The target is a PepSY domain-containing protein from Alphaproteobacteria.

Target sequence: MSTAVFGLFSSFGGLVANAQTSDVEDVKNLLAAQVRDQGHTCDEPQSATKEENLSKPDEEVWDLECEDATYRVKLVPDMAAEIEKIE

Starting nanobody, numbered sequentially rather than by an antibody scheme: QVQLQESGGGLVQSGGSLRLSCAASRNLSLYIWMGWYRQAPGNQRELVASINVVGSTYYVDSVKGRFTISRDIAENTVYLQMNSLNPEDTAVYYCKGHMLEDGRFRSYWGKGTQVTVSS

The predicted pose of the binder on its target:
């Protein structure tokens, strides 16, 4: 019934690892790298949250929470990110 | 080198459907944001739909409910499914990607694909 084809065709191992890394870590890690490249510390990036009320569709604003501070990052195409240290 | 390449444009009757593809030459996860723009003759290029790395989407009001943006990270491709097309959707459609690279927020454009909707 639910046999070898079903069980053998389970590509669970490959898909799960790749999808999870792409979704959860990508924006946090990319923002942390950008913030550090522009001279800020960002000791341990913990989370990244999009600020919908401050964002335009093609100019997103993200709050990156690090252990040292929260950084508000405005992404404007073909420019350095606009970074504001909050608190 | 070409970073983004669109395909799937063409001529379609009003009320019809098309699916545009935007193939990236680099890993799609490197793009924090991907979008489709369109430009009709005599008009400025306008953002139609976008999707970011966590799957959040945007649509301009004129296409809401008719167009769907999606991505397939394994195939390095972003799609724009366009349903219930009307002649006002006639334009060159461009794929754009935003990438954080070398301390800069860089944008990359495709060459565009023509969509023509006949009445």
């Amino acid at each position: 019934m639910s046999t070898a084809v079903f069980g053998l065709f389970s590509s669970f191992g490959g898909l799960v690892a790749n999808a999870q890394t792409s979704d959860v870590e990508d924006v946090k890690n990319l923002l942390a790298a950008q913030v550090r490249d522009q001279g800020h510390t960002c000791d341990e990036p913990q989370s990244a949250t999009k600020e919908e009320n401050l964002s335009k569709p093609d100019e997103e604003v993200w709050d990156l929470e690090c252990e040292d501070a929260t950084y508000r990052v405005k992404l404007v195409p073909d420019m350095a990110a606009e970074i504001e240290k909050i608190e | 080198q070409v970073q983004l390449q669109e395909s799937g444009g063409g001529l379609v009757q009003s009320g019809g459907s098309l699916r545009l593809s935007c193939a990236a030459s680099r890993n799609l996860s490197l793009y924090i944001w991907m979008g489709w723009y369109r430009q009709a003759p005599g008009n400025q290029r306008e953002l139609v739909a976008s999707i970011n790395v966590v799957g959040s989407t945007y649509y301009v009001d004129s296409v809401k409910g008719r167009f769907t943006i999606s991505r397939d990270i394994a195939e390095n491709t972003v799609y724009l499914q366009m349903n219930s097309l009307n002649p006002e959707d006639t334009a060159v459609y461009y794929c754009k990607g935003h990438m954080l690279e070398d301390g800069r927020f860089r944008s990359y454009w495709g060459k565009g694909t023509q969509v023509t909707v006949s009445s």

Every structure and binding effect described here is computed, not measured.

Round 1 makes the swap R104K in the binder's CDR3, and the variant is predicted to perform worse against the target than the current lead, the starting design. R104 donates a hydrogen bond to the backbone of target D78. Lysine keeps the positive charge, yet the variant cannot be placed reliably on the target, and the contacts do not explain why.

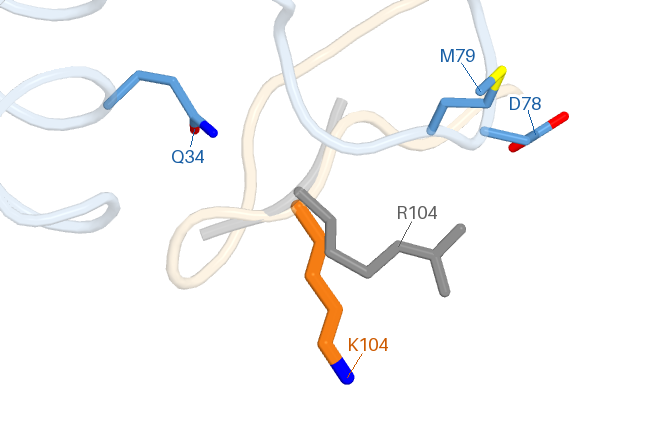
R104K laid onto the earlier design's pose near target Q34, D78 and M79, with the old side chain gray, the new one orange and target residues blue. In every panel, a dashed line is a polar contact in that particular model; the discussion ignores those that don't recur across predictions.

In round 2, the prediction flags S29G+Y58K as probably looser than the current lead. S29 in CDR1 only grazes target D26 and L30, while Y58 in CDR2 rests against target P57. No dependable binding mode emerges for the variant. Aromatic rings pack well against proline, so losing the tyrosine may matter, but glycine could also make CDR1 more flexible.

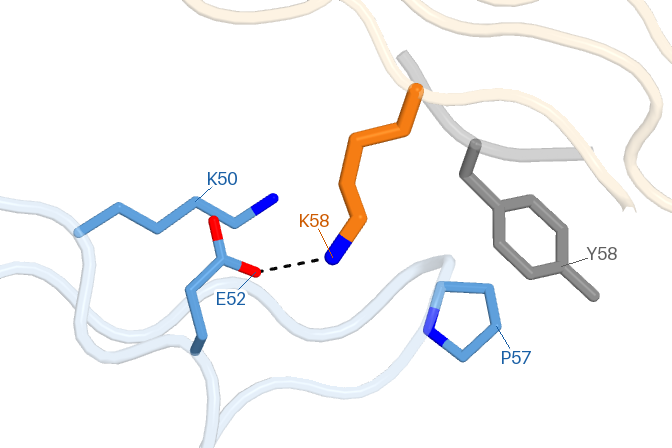
Y58K beside target K50, E52 and P57.

Round 3 brings I32R+W33R to CDR1, and the modelled interaction loses strength against the current lead. Binder I32 touches target V27 and L75, while W33 lies along the target loop at P57, D58 and E60 and hydrogen-bonds to the P57 backbone. The variant's placement is uncertain. Although that loop is acidic, two arginines probably replace the nonpolar packing poorly.

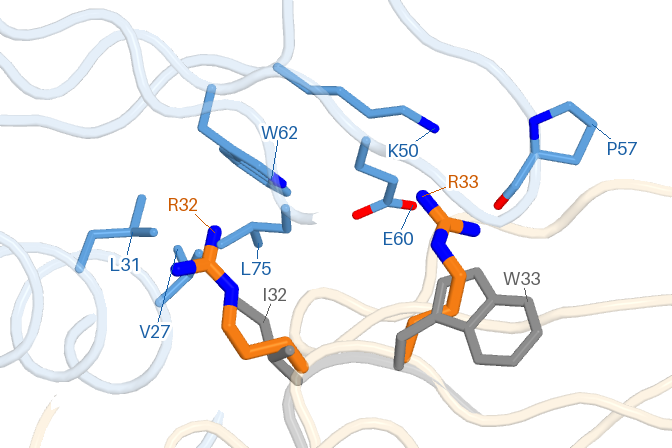
I32R+W33R laid onto the earlier design's pose, with target V27, P57, E60 and L75.

The N52W+L100T variant of round 4 is expected to perform worse than the current lead. N52 in CDR2 contacts and hydrogen-bonds to target E60, and L100 in CDR3 leans on L30 and Q34 of the target helix. The new contacts cannot be assigned with confidence. Tryptophan may be too bulky for the first site, or threonine too short and polar for the second.

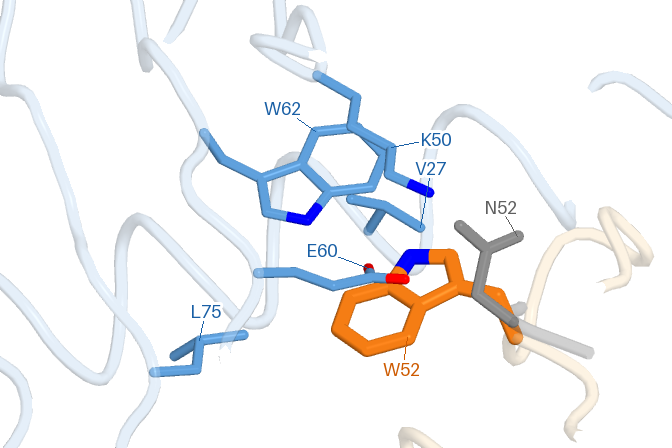
N52W near target K50, E60 and W62.

For round 5, N52I+L100Y is computed to be probably looser than the current lead. The same contacts with target E60, L30 and Q34 are at stake, and again no reliable complex is obtained. An isoleucine side chain cannot make the asparagine's hydrogen bond, and tyrosine needs more room than leucine. Either swap could be responsible.

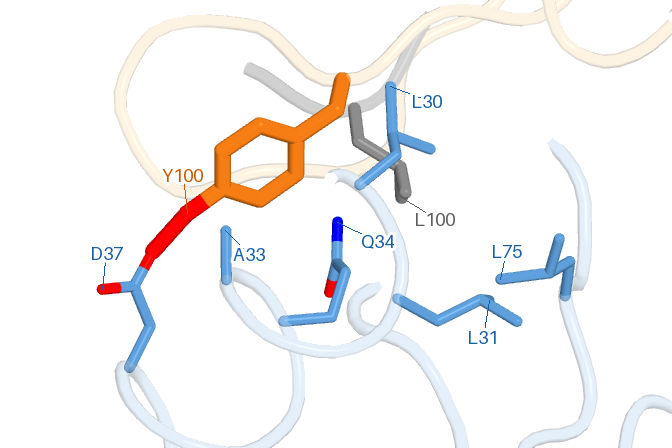
L100Y near target L30, Q34, D37 and L75.

With L100R alone in round 6, the predicted interaction is weaker than that of the current lead. The leucine that sat against target L30 and Q34 gives way to a long, charged side chain, and the variant has no well-defined position on the target. This isolates binder position 100 as sensitive, plausibly because leucine's nonpolar shape fits this part of the helix.

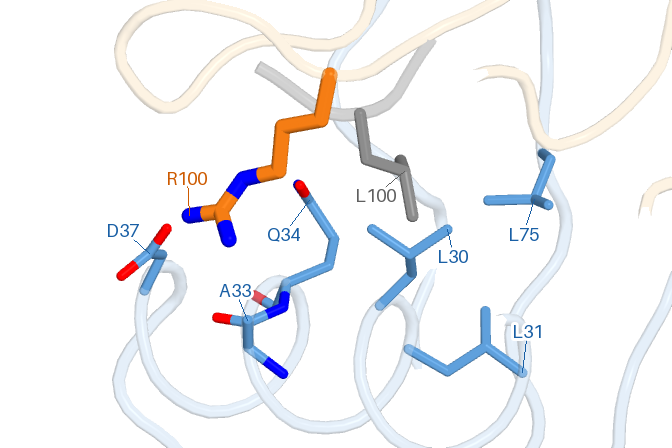
L100R laid onto the earlier design's pose, with target L30, Q34, D37 and L75.

Round 7 tests N52G+R106Y, which is predicted to perform worse than the current lead. Glycine removes the side chain that hydrogen-bonds to target E60, whereas R106 in CDR3 only brushes target D78. The variant's geometry is unresolved. Every replacement of binder N52 so far accompanies a loss, which suggests a useful bond, but each comes with a second swap.

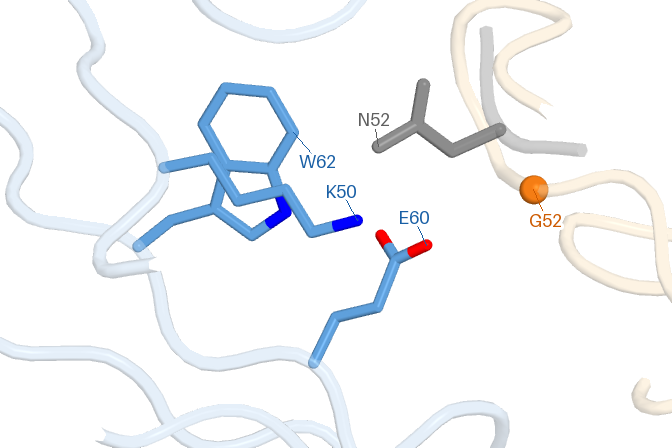
N52G beside target K50, E60 and W62.

In round 8, the calculation marks I32K+F105G as probably looser than the current lead. Binder I32 meets the nonpolar target residues V27 and L75. F105 in CDR3 covers target L75, V76 and P77, and its backbone pairs with that of target D78 and M79. The variant yields no trustworthy arrangement. A charge at the first site and a missing ring at the second could each spoil hydrophobic packing.

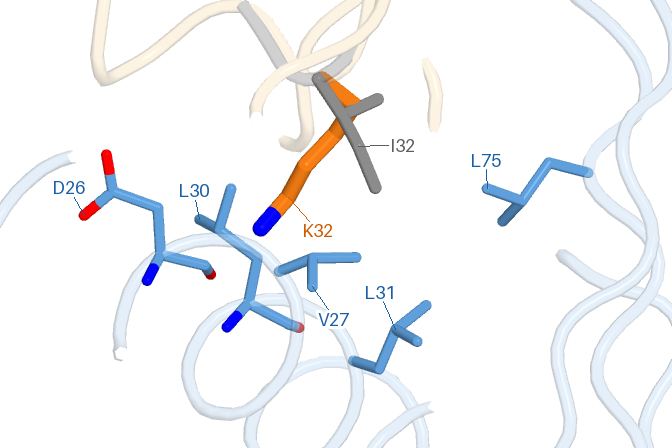
I32K laid onto the earlier design's pose, with target V27, L30, L31 and L75.

Round 9 introduces I32Y, and the modelled interaction roughly keeps the strength of the current lead. Binder Y32 still touches target L75 but exchanges V27 for L30. Elsewhere, binder V54 gains contact with target D23, and F105 with target Q34 and A81. In return, binder W33 loses target E60, and target Q34 loses both its packing with binder L100 and its hydrogen bond to the G103 backbone. A ring evidently fits at position 32, with gains and losses that appear to cancel. The swap is not carried forward.

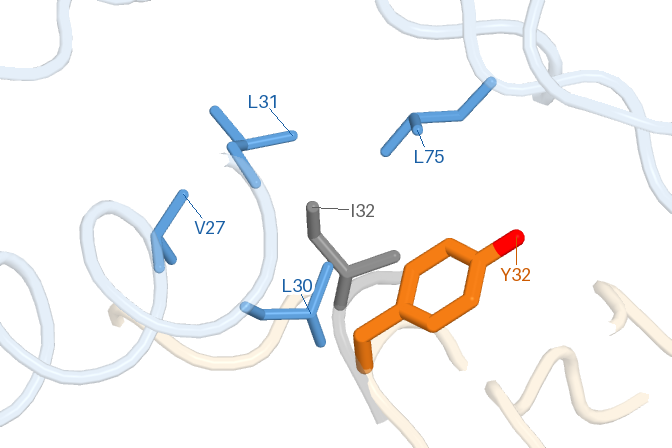
I32Y among target V27, L30, L31 and L75.

The F105Y variant of round 10 is expected to perform worse than the current lead. It adds only a hydroxyl to the ring that lies on target L75, V76 and P77, yet the binder can no longer be positioned with confidence. The site may lack the space, or the polar partner, that a buried hydroxyl needs.

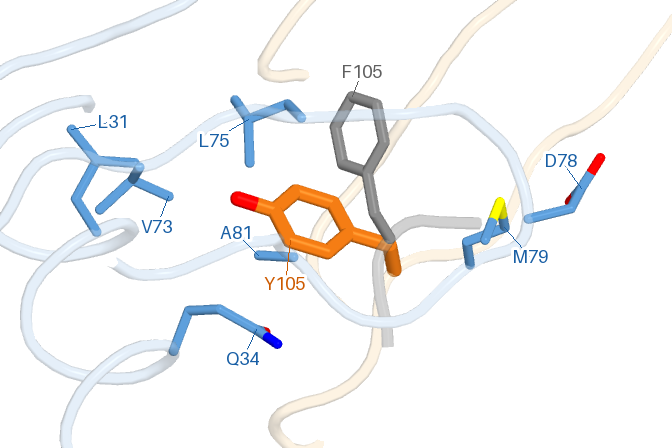
F105Y laid onto the earlier design's pose, with target L31, Q34, L75 and A81.

In round 11, the prediction flags V53I in CDR2 as probably much tighter than the current lead. Both the valine and the isoleucine pack against target V27, so no new partner accounts for the size of the gain. The extra carbon may fill the space beside the helix more completely while keeping the branched shape. V53I is carried forward, and this variant becomes the current lead.

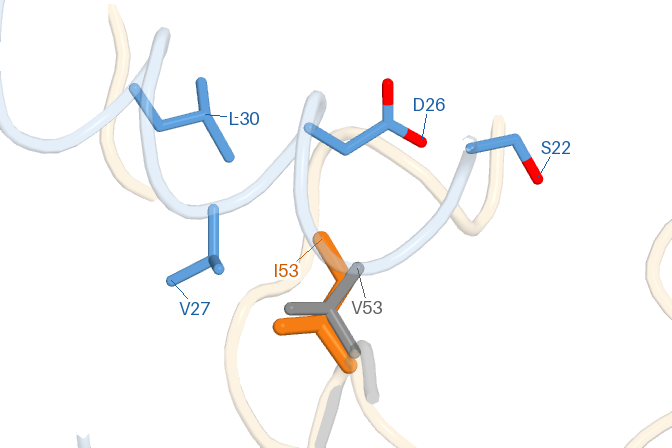
V53I near target S22, D26, V27 and L30.

Round 12 adds S50V+L100V, and the computed interaction loses a great deal of strength against the current lead. S50 in CDR2 has only marginal contact with target P57, while L100 lies against target L30 and Q34. No credible pose is found for the variant. Valine could be too short at binder position 100 or cause crowding at position 50, and this round cannot separate the two.

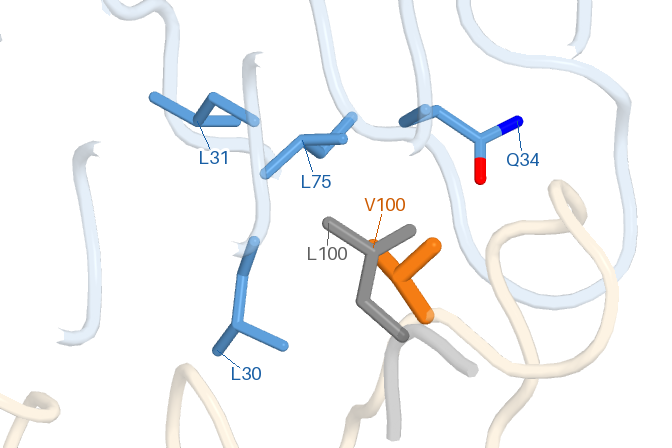
L100V laid onto the earlier design's pose, with target L30, L31, Q34 and L75.

Round 13 makes F105G on its own, and the variant is predicted to perform far worse than the current lead. In the lead, F105 spans target L75, V76 and P77 and shares a backbone hydrogen bond with target D78. Without the ring, the binding mode is undetermined. Glycine could in principle keep that bond, so the loss probably reflects missing packing, a more mobile CDR3, or both.

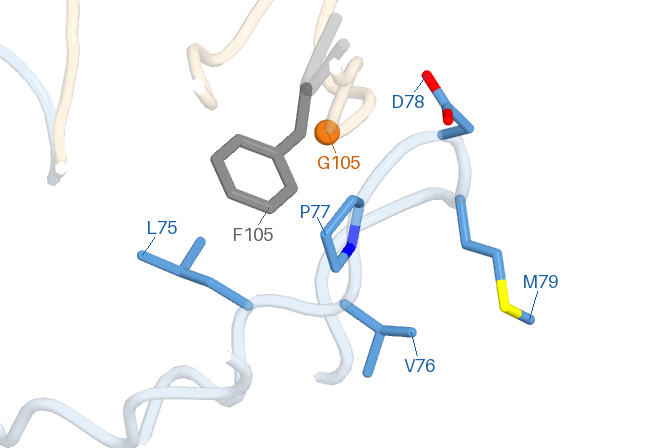
F105G laid onto the earlier design's pose, with target L75, V76, P77, D78 and M79.

For round 14, L100I is computed to be probably much looser than the current lead. Isoleucine matches the size and hydrophobicity of the leucine that contacts target L30 and Q34, but it branches closer to the backbone, and the variant has no secure placement. Nonpolar character alone therefore seems insufficient here, and the shape of leucine probably matters to the packing or to the conformation of CDR3.

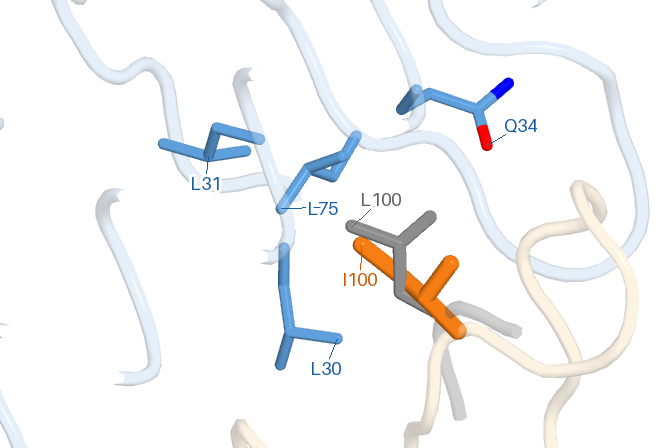
L100I beside target L30, L31, Q34 and L75.

With I32F+W33F in round 15, the predicted interaction gains a great deal of strength over the current lead. Binder F32 keeps target V27 and L75 and also reaches L30, L31 and W62, bridging helix, strand and loop. Binder F33 stays against target P57 and D58 but gives up the tryptophan's hydrogen bond to the P57 backbone and its contact with E60.

Elsewhere, target M79 gains packing from binder R104 and a backbone hydrogen bond with F105. Binder Y37 loses its hydrogen bond to target D58, L100 its contact with target L30, and G103 its backbone hydrogen bond to target D37. Fuller coverage of the hydrophobic patch by F32 is a plausible source of the gain, although neither swap is tested alone. Both join V53I in the current lead.

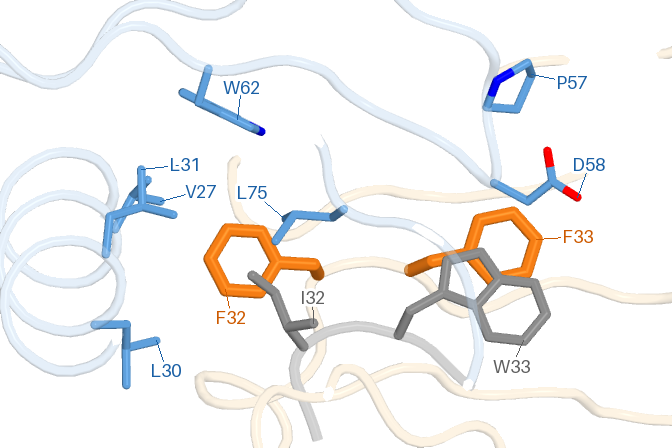
I32F+W33F with target V27, L30, L31, P57, D58, W62 and L75.

Round 16 places S107R in CDR3, and the variant is expected to perform far worse than the current lead. S107 hydrogen-bonds to target D78 through both its backbone and its side chain. Arginine keeps the backbone bond, forms a salt bridge with D78 and packs against target P77 and D78. These contacts look favorable and do not explain the result. Ordering and desolvating a long, charged side chain may cost more than the salt bridge returns.

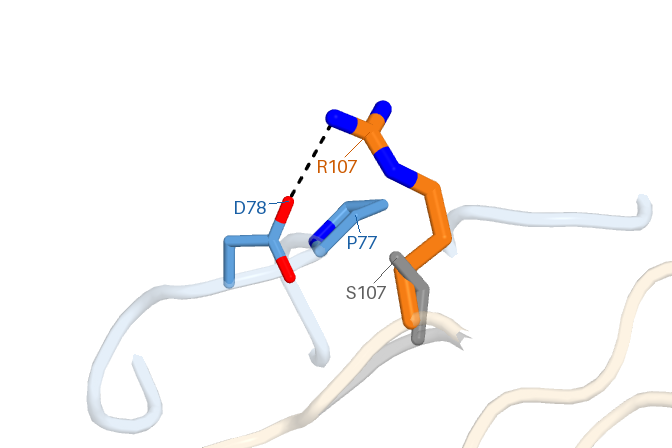
S107R beside target P77 and D78.

In round 17, the calculation marks R104L as probably tighter than the current lead. The arginine hydrogen-bonds to the backbone of target D78 and touches target M79. Leucine gives up the bond and packs against both M79 and A80 of the target. Since lysine fared worse here, nonpolar contact with this loop seems more useful than positive charge as such. The swap is kept.

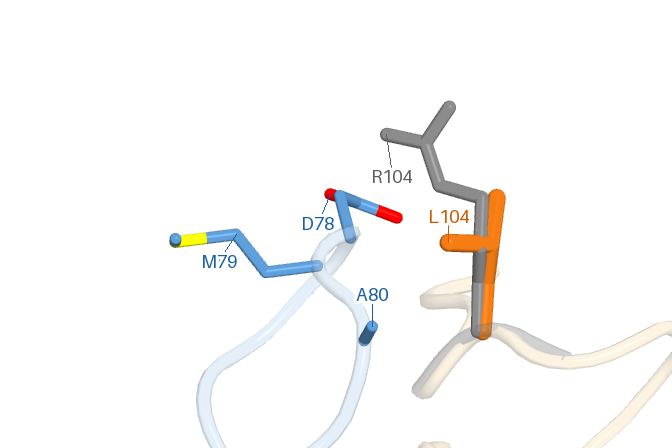
R104L near target D78, M79 and A80.

The best design overall carries I32F+W33F+V53I+R104L and is predicted to bind far better than the starting nanobody, with a confidently modelled interface.

Final sequence: QVQLQESGGGLVQSGGSLRLSCAASRNLSLYFFMGWYRQAPGNQRELVASINIVGSTYYVDSVKGRFTISRDIAENTVYLQMNSLNPEDTAVYYCKGHMLEDGLFRSYWGKGTQVTVSS

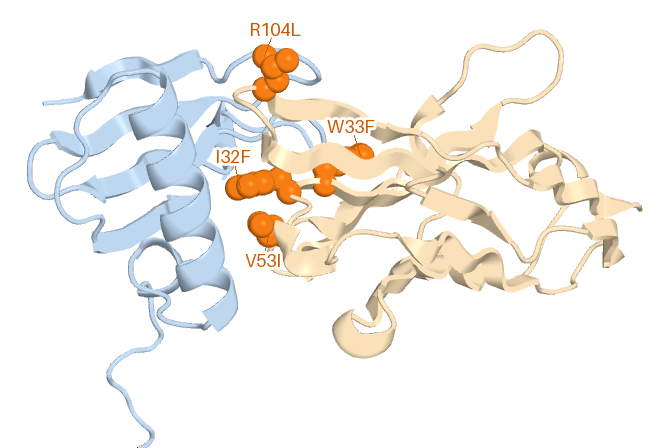
The whole final complex, with the target pale blue, the binder pale orange and the side chains that differ from the start as orange spheres.

The predictions favor a binder that covers the target's hydrophobic surface with closely fitting nonpolar side chains. These are F32 on target V27, L30, L31, W62 and L75, together with F33 on target P57 and D58, and I53 on target V27. In CDR3, they favor L100 against target Q34 and L75, L104 against target M79 and A80, and F105 over target L75, V76 and P77.

Around this core, the modelled complex retains hydrogen bonds from binder N52 to target E60, S107 to target D78, and the G103 and F105 backbones to target Q34, D78 and M79. Binder R71 forms a salt bridge with target D23, and binder L47 and Y58 rest on target P57. Of these surrounding side chains, only S107 is tested alone, and the small hydroxyl is preferred to arginine.

The predictions argue against removing or hydroxylating the ring of binder F105, replacing L100 even with its isomer, and placing lysine at 104. Less directly, because those swaps come in pairs, they disfavor positive charges at binder positions 32, 33 and 58 and the replacement of N52. Although the target site has several acidic residues, every variant that introduces a lysine or arginine is predicted to bind less well.